A binder for the Group-specific protein of Bacillales faces a mixed chemical problem. The largely helical site sets aromatic and aliphatic side chains among acids and small polar residues, so covering its nonpolar surface risks taking water from groups that need hydrogen bonds.

The target sequence is: MRTVEEYLHYLKGKGFLFQEDAIGFIFFGKHYTNASDEMMNTAIELTLKAQKSFDGSFYMSLLETFIANEIHTRQAAIDFVTEQDLLVI

The starting design, a 66-residue minibinder with four helices, is: SLEELLKSLIKYLKKSGVTAREVRKAAKKSGKSSFKDFLYALLDLVKDEDKKEVEEIIKEILKAMQ

Structure prediction before any mutation:
Amino acid sequence: MRTVEEYLHYLKGKGFLFQEDAIGFIFFGKHYTNASDEMMNTAIELTLKAQKSFDGSFYMSLLETFIANEIHTRQAAIDFVTEQDLLVI
Amino acid sequence: SLEELLKSLIKYLKKSGVTAREVRKAAKKSGKSSFKDFLYALLDLVKDEDKKEVEEIIKEILKAMQ
């Protein structure tokens, strides 16, 4: 499974620009929730899809929601946000 | 290190009884992009006795990110 560091490097190679503020939010969220790298990468991916840029508030909300609902895999997270229509907002 | 500083900040937040909901609210108040504003919003939630020490941790976090 790809680490958060590897995923961020990959996204930068795809043209996504991560400001220092985004890096701070990402690692704060990781340590605050103890989320796996899979769940971290999923939260980042879905934030970018929903907001077209990194939004720290949206990211934190997704991550907390996944942990609160015991969502531990990328596919379960995608199914959850699709069912809840969260990415449209 | 940045990770050690973040862990220290989180330790004080949990000591102060800061909830996950309060953390999300602080992130929302900071808007889309400002981690600095987020950290200072969290500082407001810390127990008064710890605010001075936590503010120093926040300054070190921001320094480490430069």

All structures and outcomes here are computed predictions, not laboratory measurements. Changes always refer to the binder, and each variant is built on and compared with the template, the best design up to that point.

## Variant 1

E3D/L9I/T19S/R24V seems to help predicted binding and becomes the template. Binder D3 gains a hydrogen bond to target H31 and sheds the glutamate's like-charge approach to target E5, a plausible benefit. Binder V24 keeps the arginine's contacts with target S61 and E64, binder I9 withdraws from target F28, and binder position 19 remains peripheral.

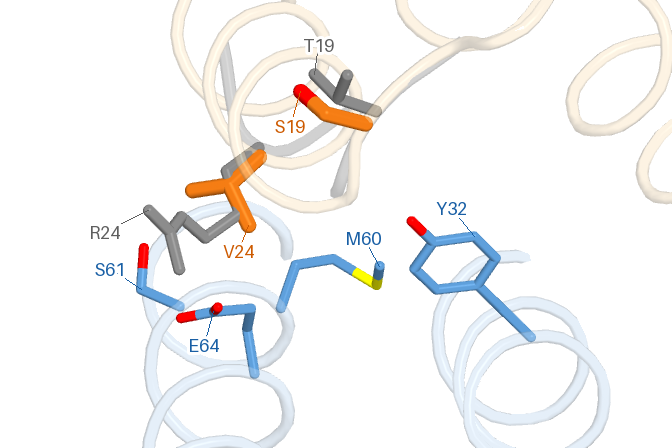
R24V and T19S near target Y32, M60, S61 and E64, with old side chains gray, new ones orange and target residues blue. The close-ups each come from a single predicted structure, whose polar contacts are dashed; the text follows the consensus of the predictions, so the two can differ.

## Variant 2

Judged against the template, I9L/S34N confers improved predicted binding and is carried forward. The restored leucine again rests against target F28, while binder position 34 still only grazes target D21 and F25. Leucine's shape may suit the ring better, although neither change is tested alone.

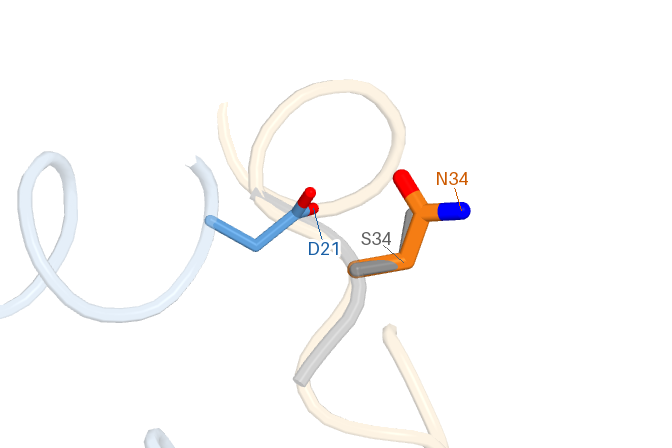
S34N beside target D21.

## Variant 3

Grafting K14E/A27G/N34L/K36R onto the template greatly loosens its modelled grip. Glycine removes the methyl group that sits against target S57 and M60, and may also destabilize helix 2. The other three positions have only marginal contacts to lose.

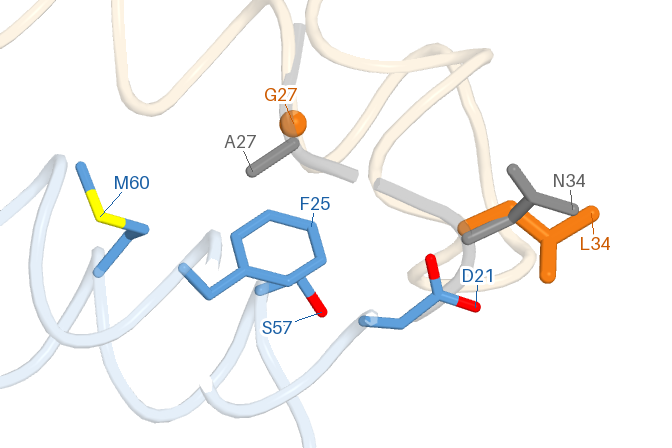
A27G and N34L with target D21, F25, S57 and M60.

## Variant 4

With A27H/F35L in place, the binder is expected to bind far worse. The histidine meets target F25 instead of S57 and M60. In helix 3, leucine reaches target E20 and D21 but gives up the phenylalanine's packing with target G24, F25 and F28, along with a backbone hydrogen bond.

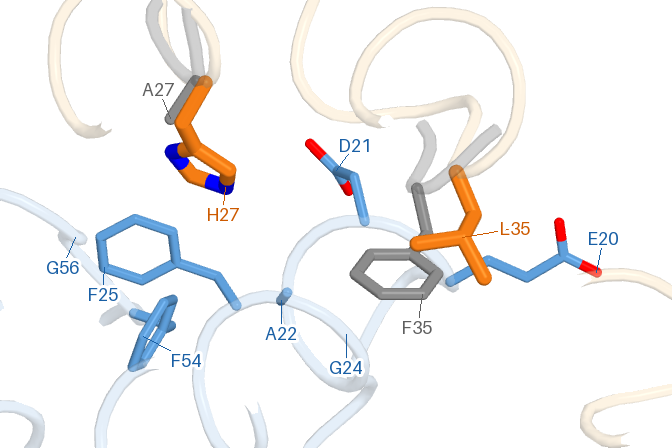
F35L and A27H near target E20, D21, G24 and F25, with the old binder laid onto the new pose.

## Variant 5

For A27Q/S33H, computed binding strength shrinks sharply. Glutamine forms a hydrogen bond to target S57 but leaves M60, and histidine forfeits the loop serine's bond to the target G56 backbone. Binder A20 also loses its backbone bond to target Y32, so the new bond apparently fails to repay the losses.

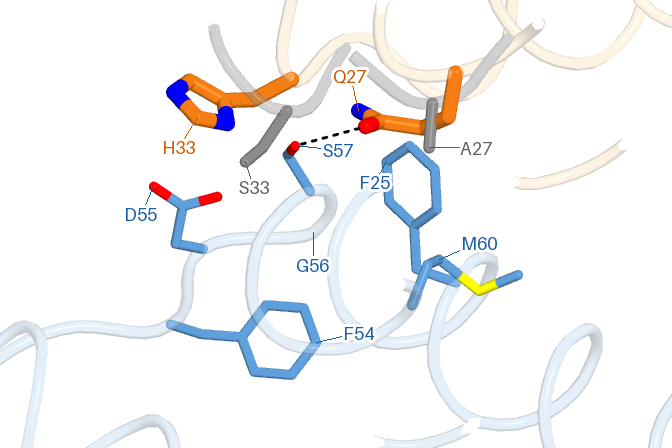
A27Q and S33H with target F25, G56, S57 and M60.

## Variant 6

K7R/M65Y counts as a loss for predicted binding. Arginine largely loses the lysine's contact with target H31, whereas tyrosine in helix 4 adds target I23 to E20 and G24. A wider footprint thus guarantees no gain, and either change could be responsible.

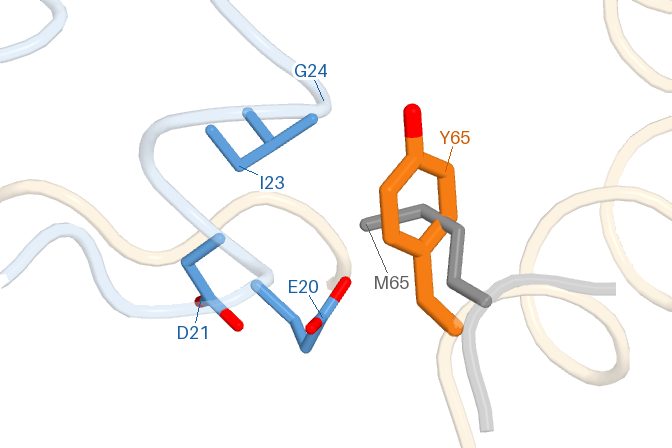
M65Y with target E20, D21, I23 and G24.

## Variant 7

I10L/A20P/F38L/L42R seems to hurt predicted binding severely. The variant cannot be placed reliably, so its contacts are unknown. In the template, binder I10, F38 and L42 all lie against target F28, and reshaping this nonpolar cluster while adding a charge may disrupt it.

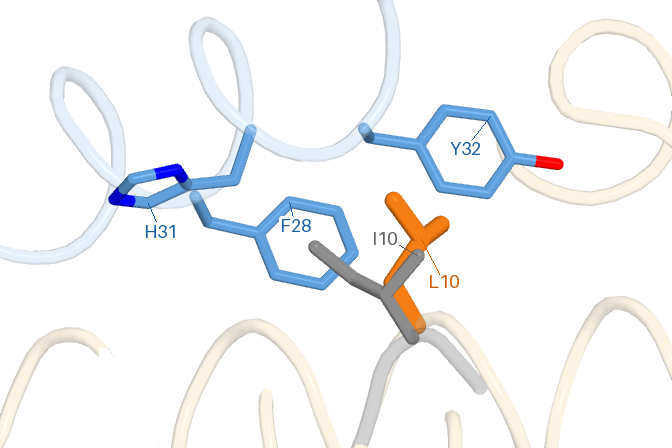
I10L near target F28, H31 and Y32, with the variant laid onto the earlier design's pose.

## Variant 8

Relative to the template, L9W/N34K confers greatly diminished predicted binding. Tryptophan still meets target F28, and the lysine stays peripheral. Target Y32 gains contacts with binder K14 but loses its bond to the binder A20 backbone. The bulky indole may shift the helices, though these contacts hardly explain so large a loss.

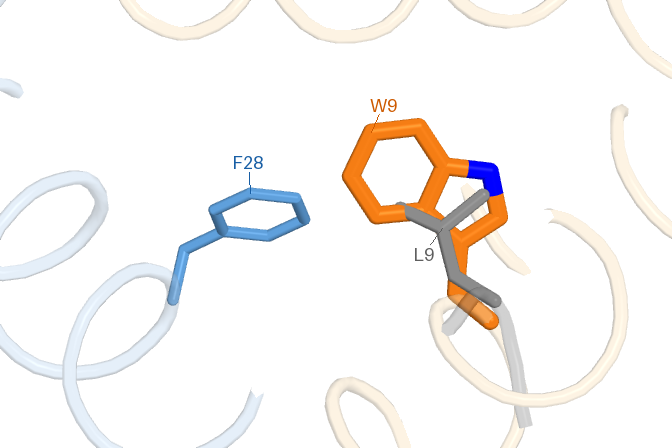
L9W beside target F28.

## Variant 9

Introducing D3N/E55D leaves the modelled grip essentially unchanged, and the template is retained. Asparagine preserves the packing and hydrogen bond with target H31, suggesting that a negative charge is unnecessary here. Binder position 55, in helix 4, makes no lasting target contact either way.

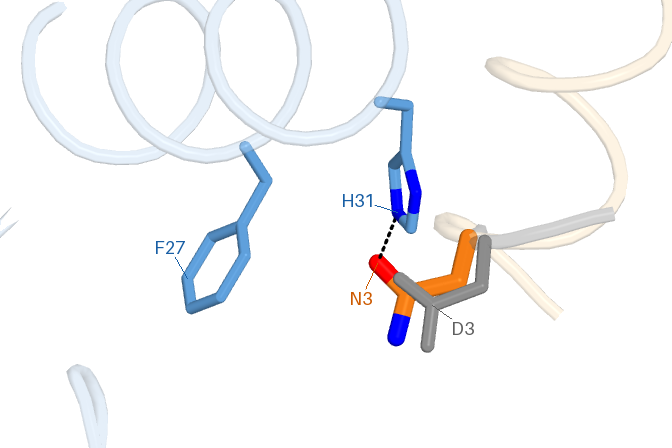
D3N with target F27 and H31.

## Variant 10

Carrying I10F/V18L/V24I/A27F, the binder is predicted to bind much worse. Binder F10 keeps the isoleucine's partners, but binder I24 trades target S61 and E64 for M60, and binder F27 trades target M60 for F25. Crowding may outweigh a new backbone bond to target Y32 and a salt bridge between binder R21 and target E64.

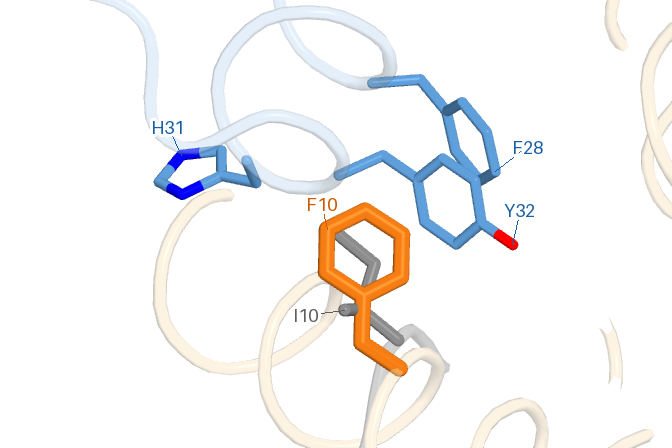
I10F with target F28, H31 and Y32.

## Variant 11

For V24F/A27S, predicted binding strength falls. Phenylalanine reaches target Y32 and M60 but leaves S61, while serine keeps target M60 and loses S57. Binder K28 gains a salt bridge to target E64, yet helix 2 may fit less well overall.

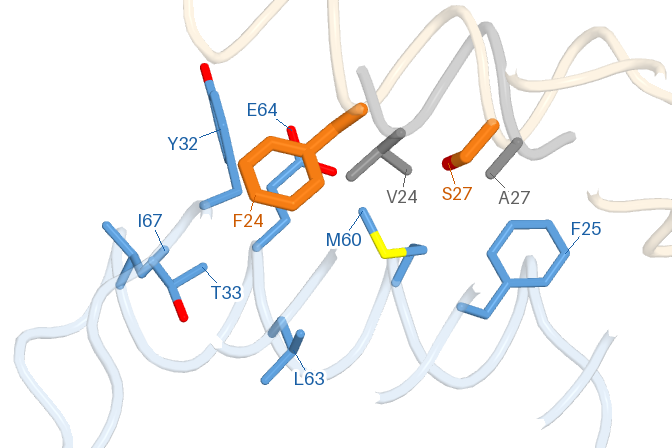
V24F and A27S with target F25, Y32, M60 and E64.

## Variant 12

L6I/V23W amounts to a heavy loss for predicted binding. Isoleucine retains target F27, F28 and H31, while tryptophan extends beyond target F28 and Y32 to T33 and M60. Binder A20 loses its bond to target Y32 and binder M65 leaves target G24, suggesting that the indole acts as a wedge.

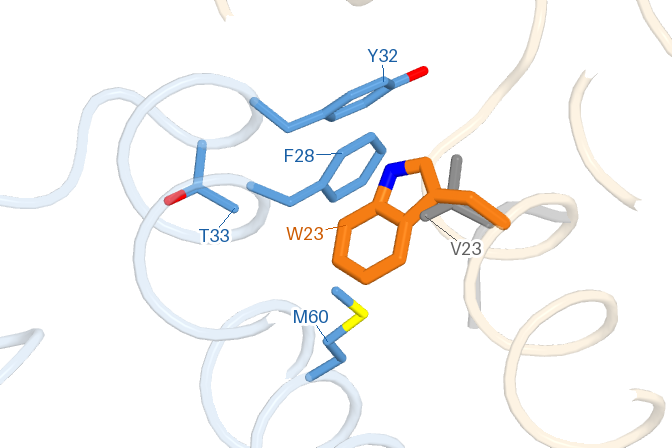
V23W with target F28, Y32, T33 and M60.

## Variant 13

A20F/S33N appears to help predicted binding and becomes the template. In helix 2, phenylalanine gives up the alanine's backbone bond but spreads across target Y32, T33, M60, L63, E64 and I67, a largely nonpolar patch suited to a ring. Asparagine keeps the loop's bond to the target G56 backbone and adds one to that of F54. Both changes may contribute.

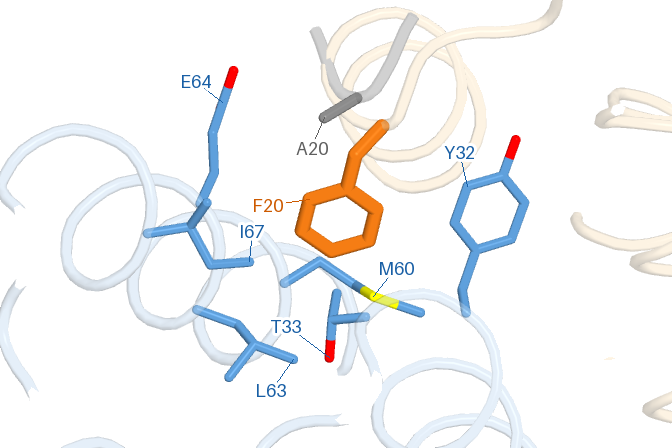
A20F with target Y32, T33, M60, L63, E64 and I67.

## Variant 14

Compared with the new template, N33I/M65H confers diminished predicted binding. Isoleucine touches target F25, G56 and S57, but its side chain cannot replace the asparagine's hydrogen bonds, and binder K32 loses its bond to target S53. The histidine's new bonds to the backbone of target E20 and D21 apparently do not compensate.

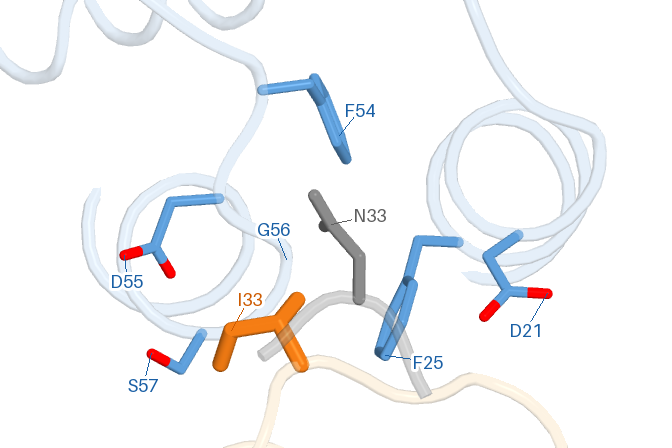
N33I with target F25, F54, G56 and S57.

## Variant 15

Grafting F20M/F38W onto the template markedly loosens its computed grip. Methionine misses target M60 and I67, which the ring covers. Tryptophan keeps target F25, F28 and M60, but binder F35 loses target F28, perhaps displaced by its larger neighbor.

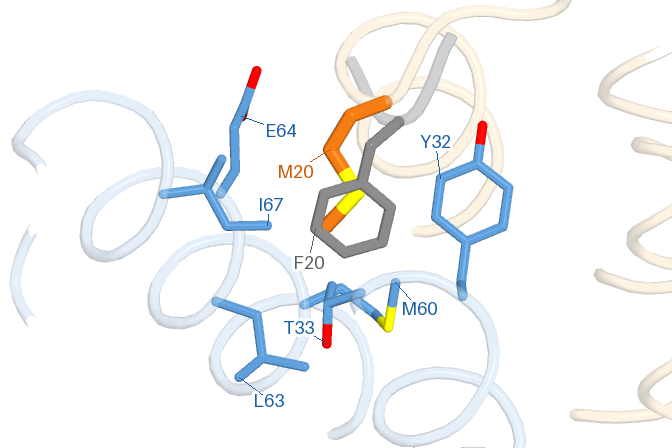
F20M with target Y32, M60, L63 and I67.

## Variant 16

With V18I/M65H in place, the binder is expected to bind worse. The loop isoleucine preserves the backbone bond to target Y32, and histidine adds a bond to the target E20 backbone and contact with I23. These contacts do not explain the decline.

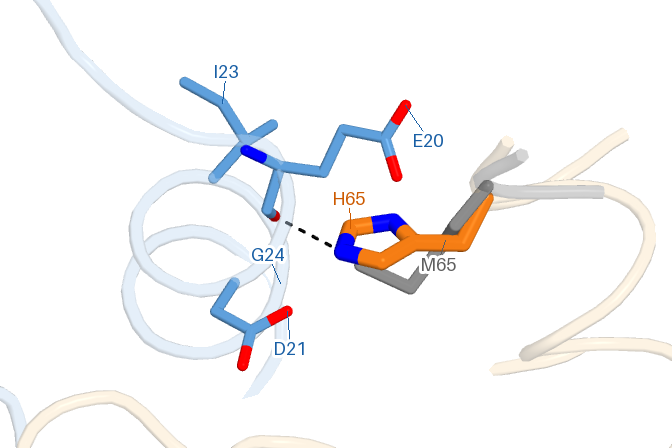
M65H with target E20, D21, I23 and G24.

## Variant 17

For D3H/I10V, predicted binding strength persists at about the same level, and the template stands. Histidine maintains the hydrogen bond to target H31 and adds contact with target F27. The smaller valine still reaches target F28, H31 and Y32, which may explain the tolerance.

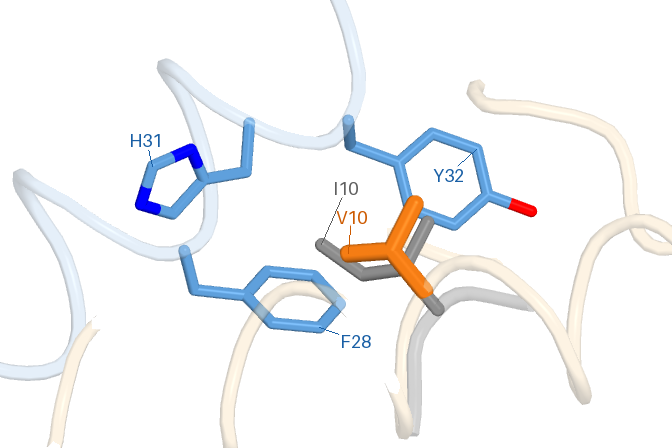
I10V with target F28, H31 and Y32.

## Variant 18

D3Q/F20A is a setback for predicted binding. Glutamine still bonds to target H31, while alanine regains its backbone bond but abandons target T33, M60, L63 and I67. The salt bridge from binder R21 to target E64 also disappears. Removal of the ring is the likelier cause, although it is not isolated.

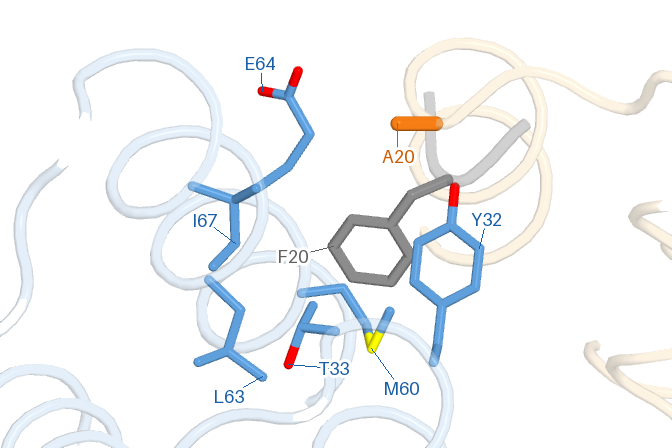
F20A with target Y32, T33, M60, L63, E64 and I67.

## The resulting design

The best design is variant 13, which carries E3D/T19S/A20F/R24V/S33N/S34N and is predicted to bind far better than the start, with a confidently modelled interface.

Its sequence is: SLDELLKSLIKYLKKSGVSFREVVKAAKKSGKNNFKDFLYALLDLVKDEDKKEVEEIIKEILKAMQ

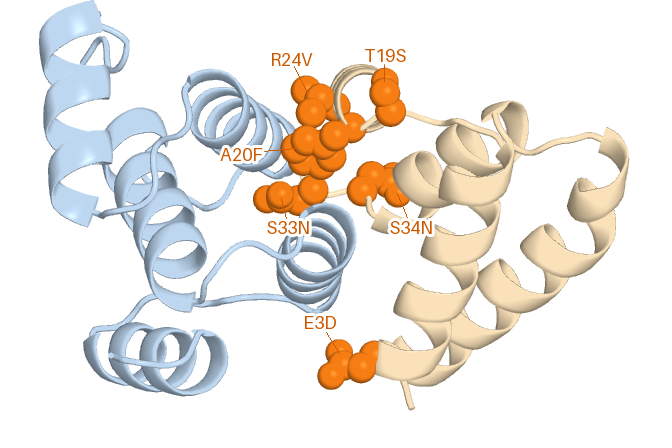
The final complex, with the target pale blue, the binder pale orange and side chains that differ from the start as orange spheres.

The predictions favor a close-fitting nonpolar face around target F25, F28 and Y32, built from aliphatic binder residues L6, L9, I10, L13, V23 and L42 and the rings of binder F35 and F38. Valine is tolerated at binder position 10. Along helix 2, they favor phenylalanine at position 20 to cover target M60, L63 and I67, a compact valine at 24, and alanine at 27.

At the edges, the preferred binder residues are a hydrogen-bonding side chain at position 3 for target H31, asparagine at 33 for the target backbone, and methionine at 65. Although every change is tested in combination, the predictions argue against replacing binder A27, putting tryptophan at 9, 23 or 38, removing the rings at 20, 35 or 38, or bringing charge into the cluster around target F28.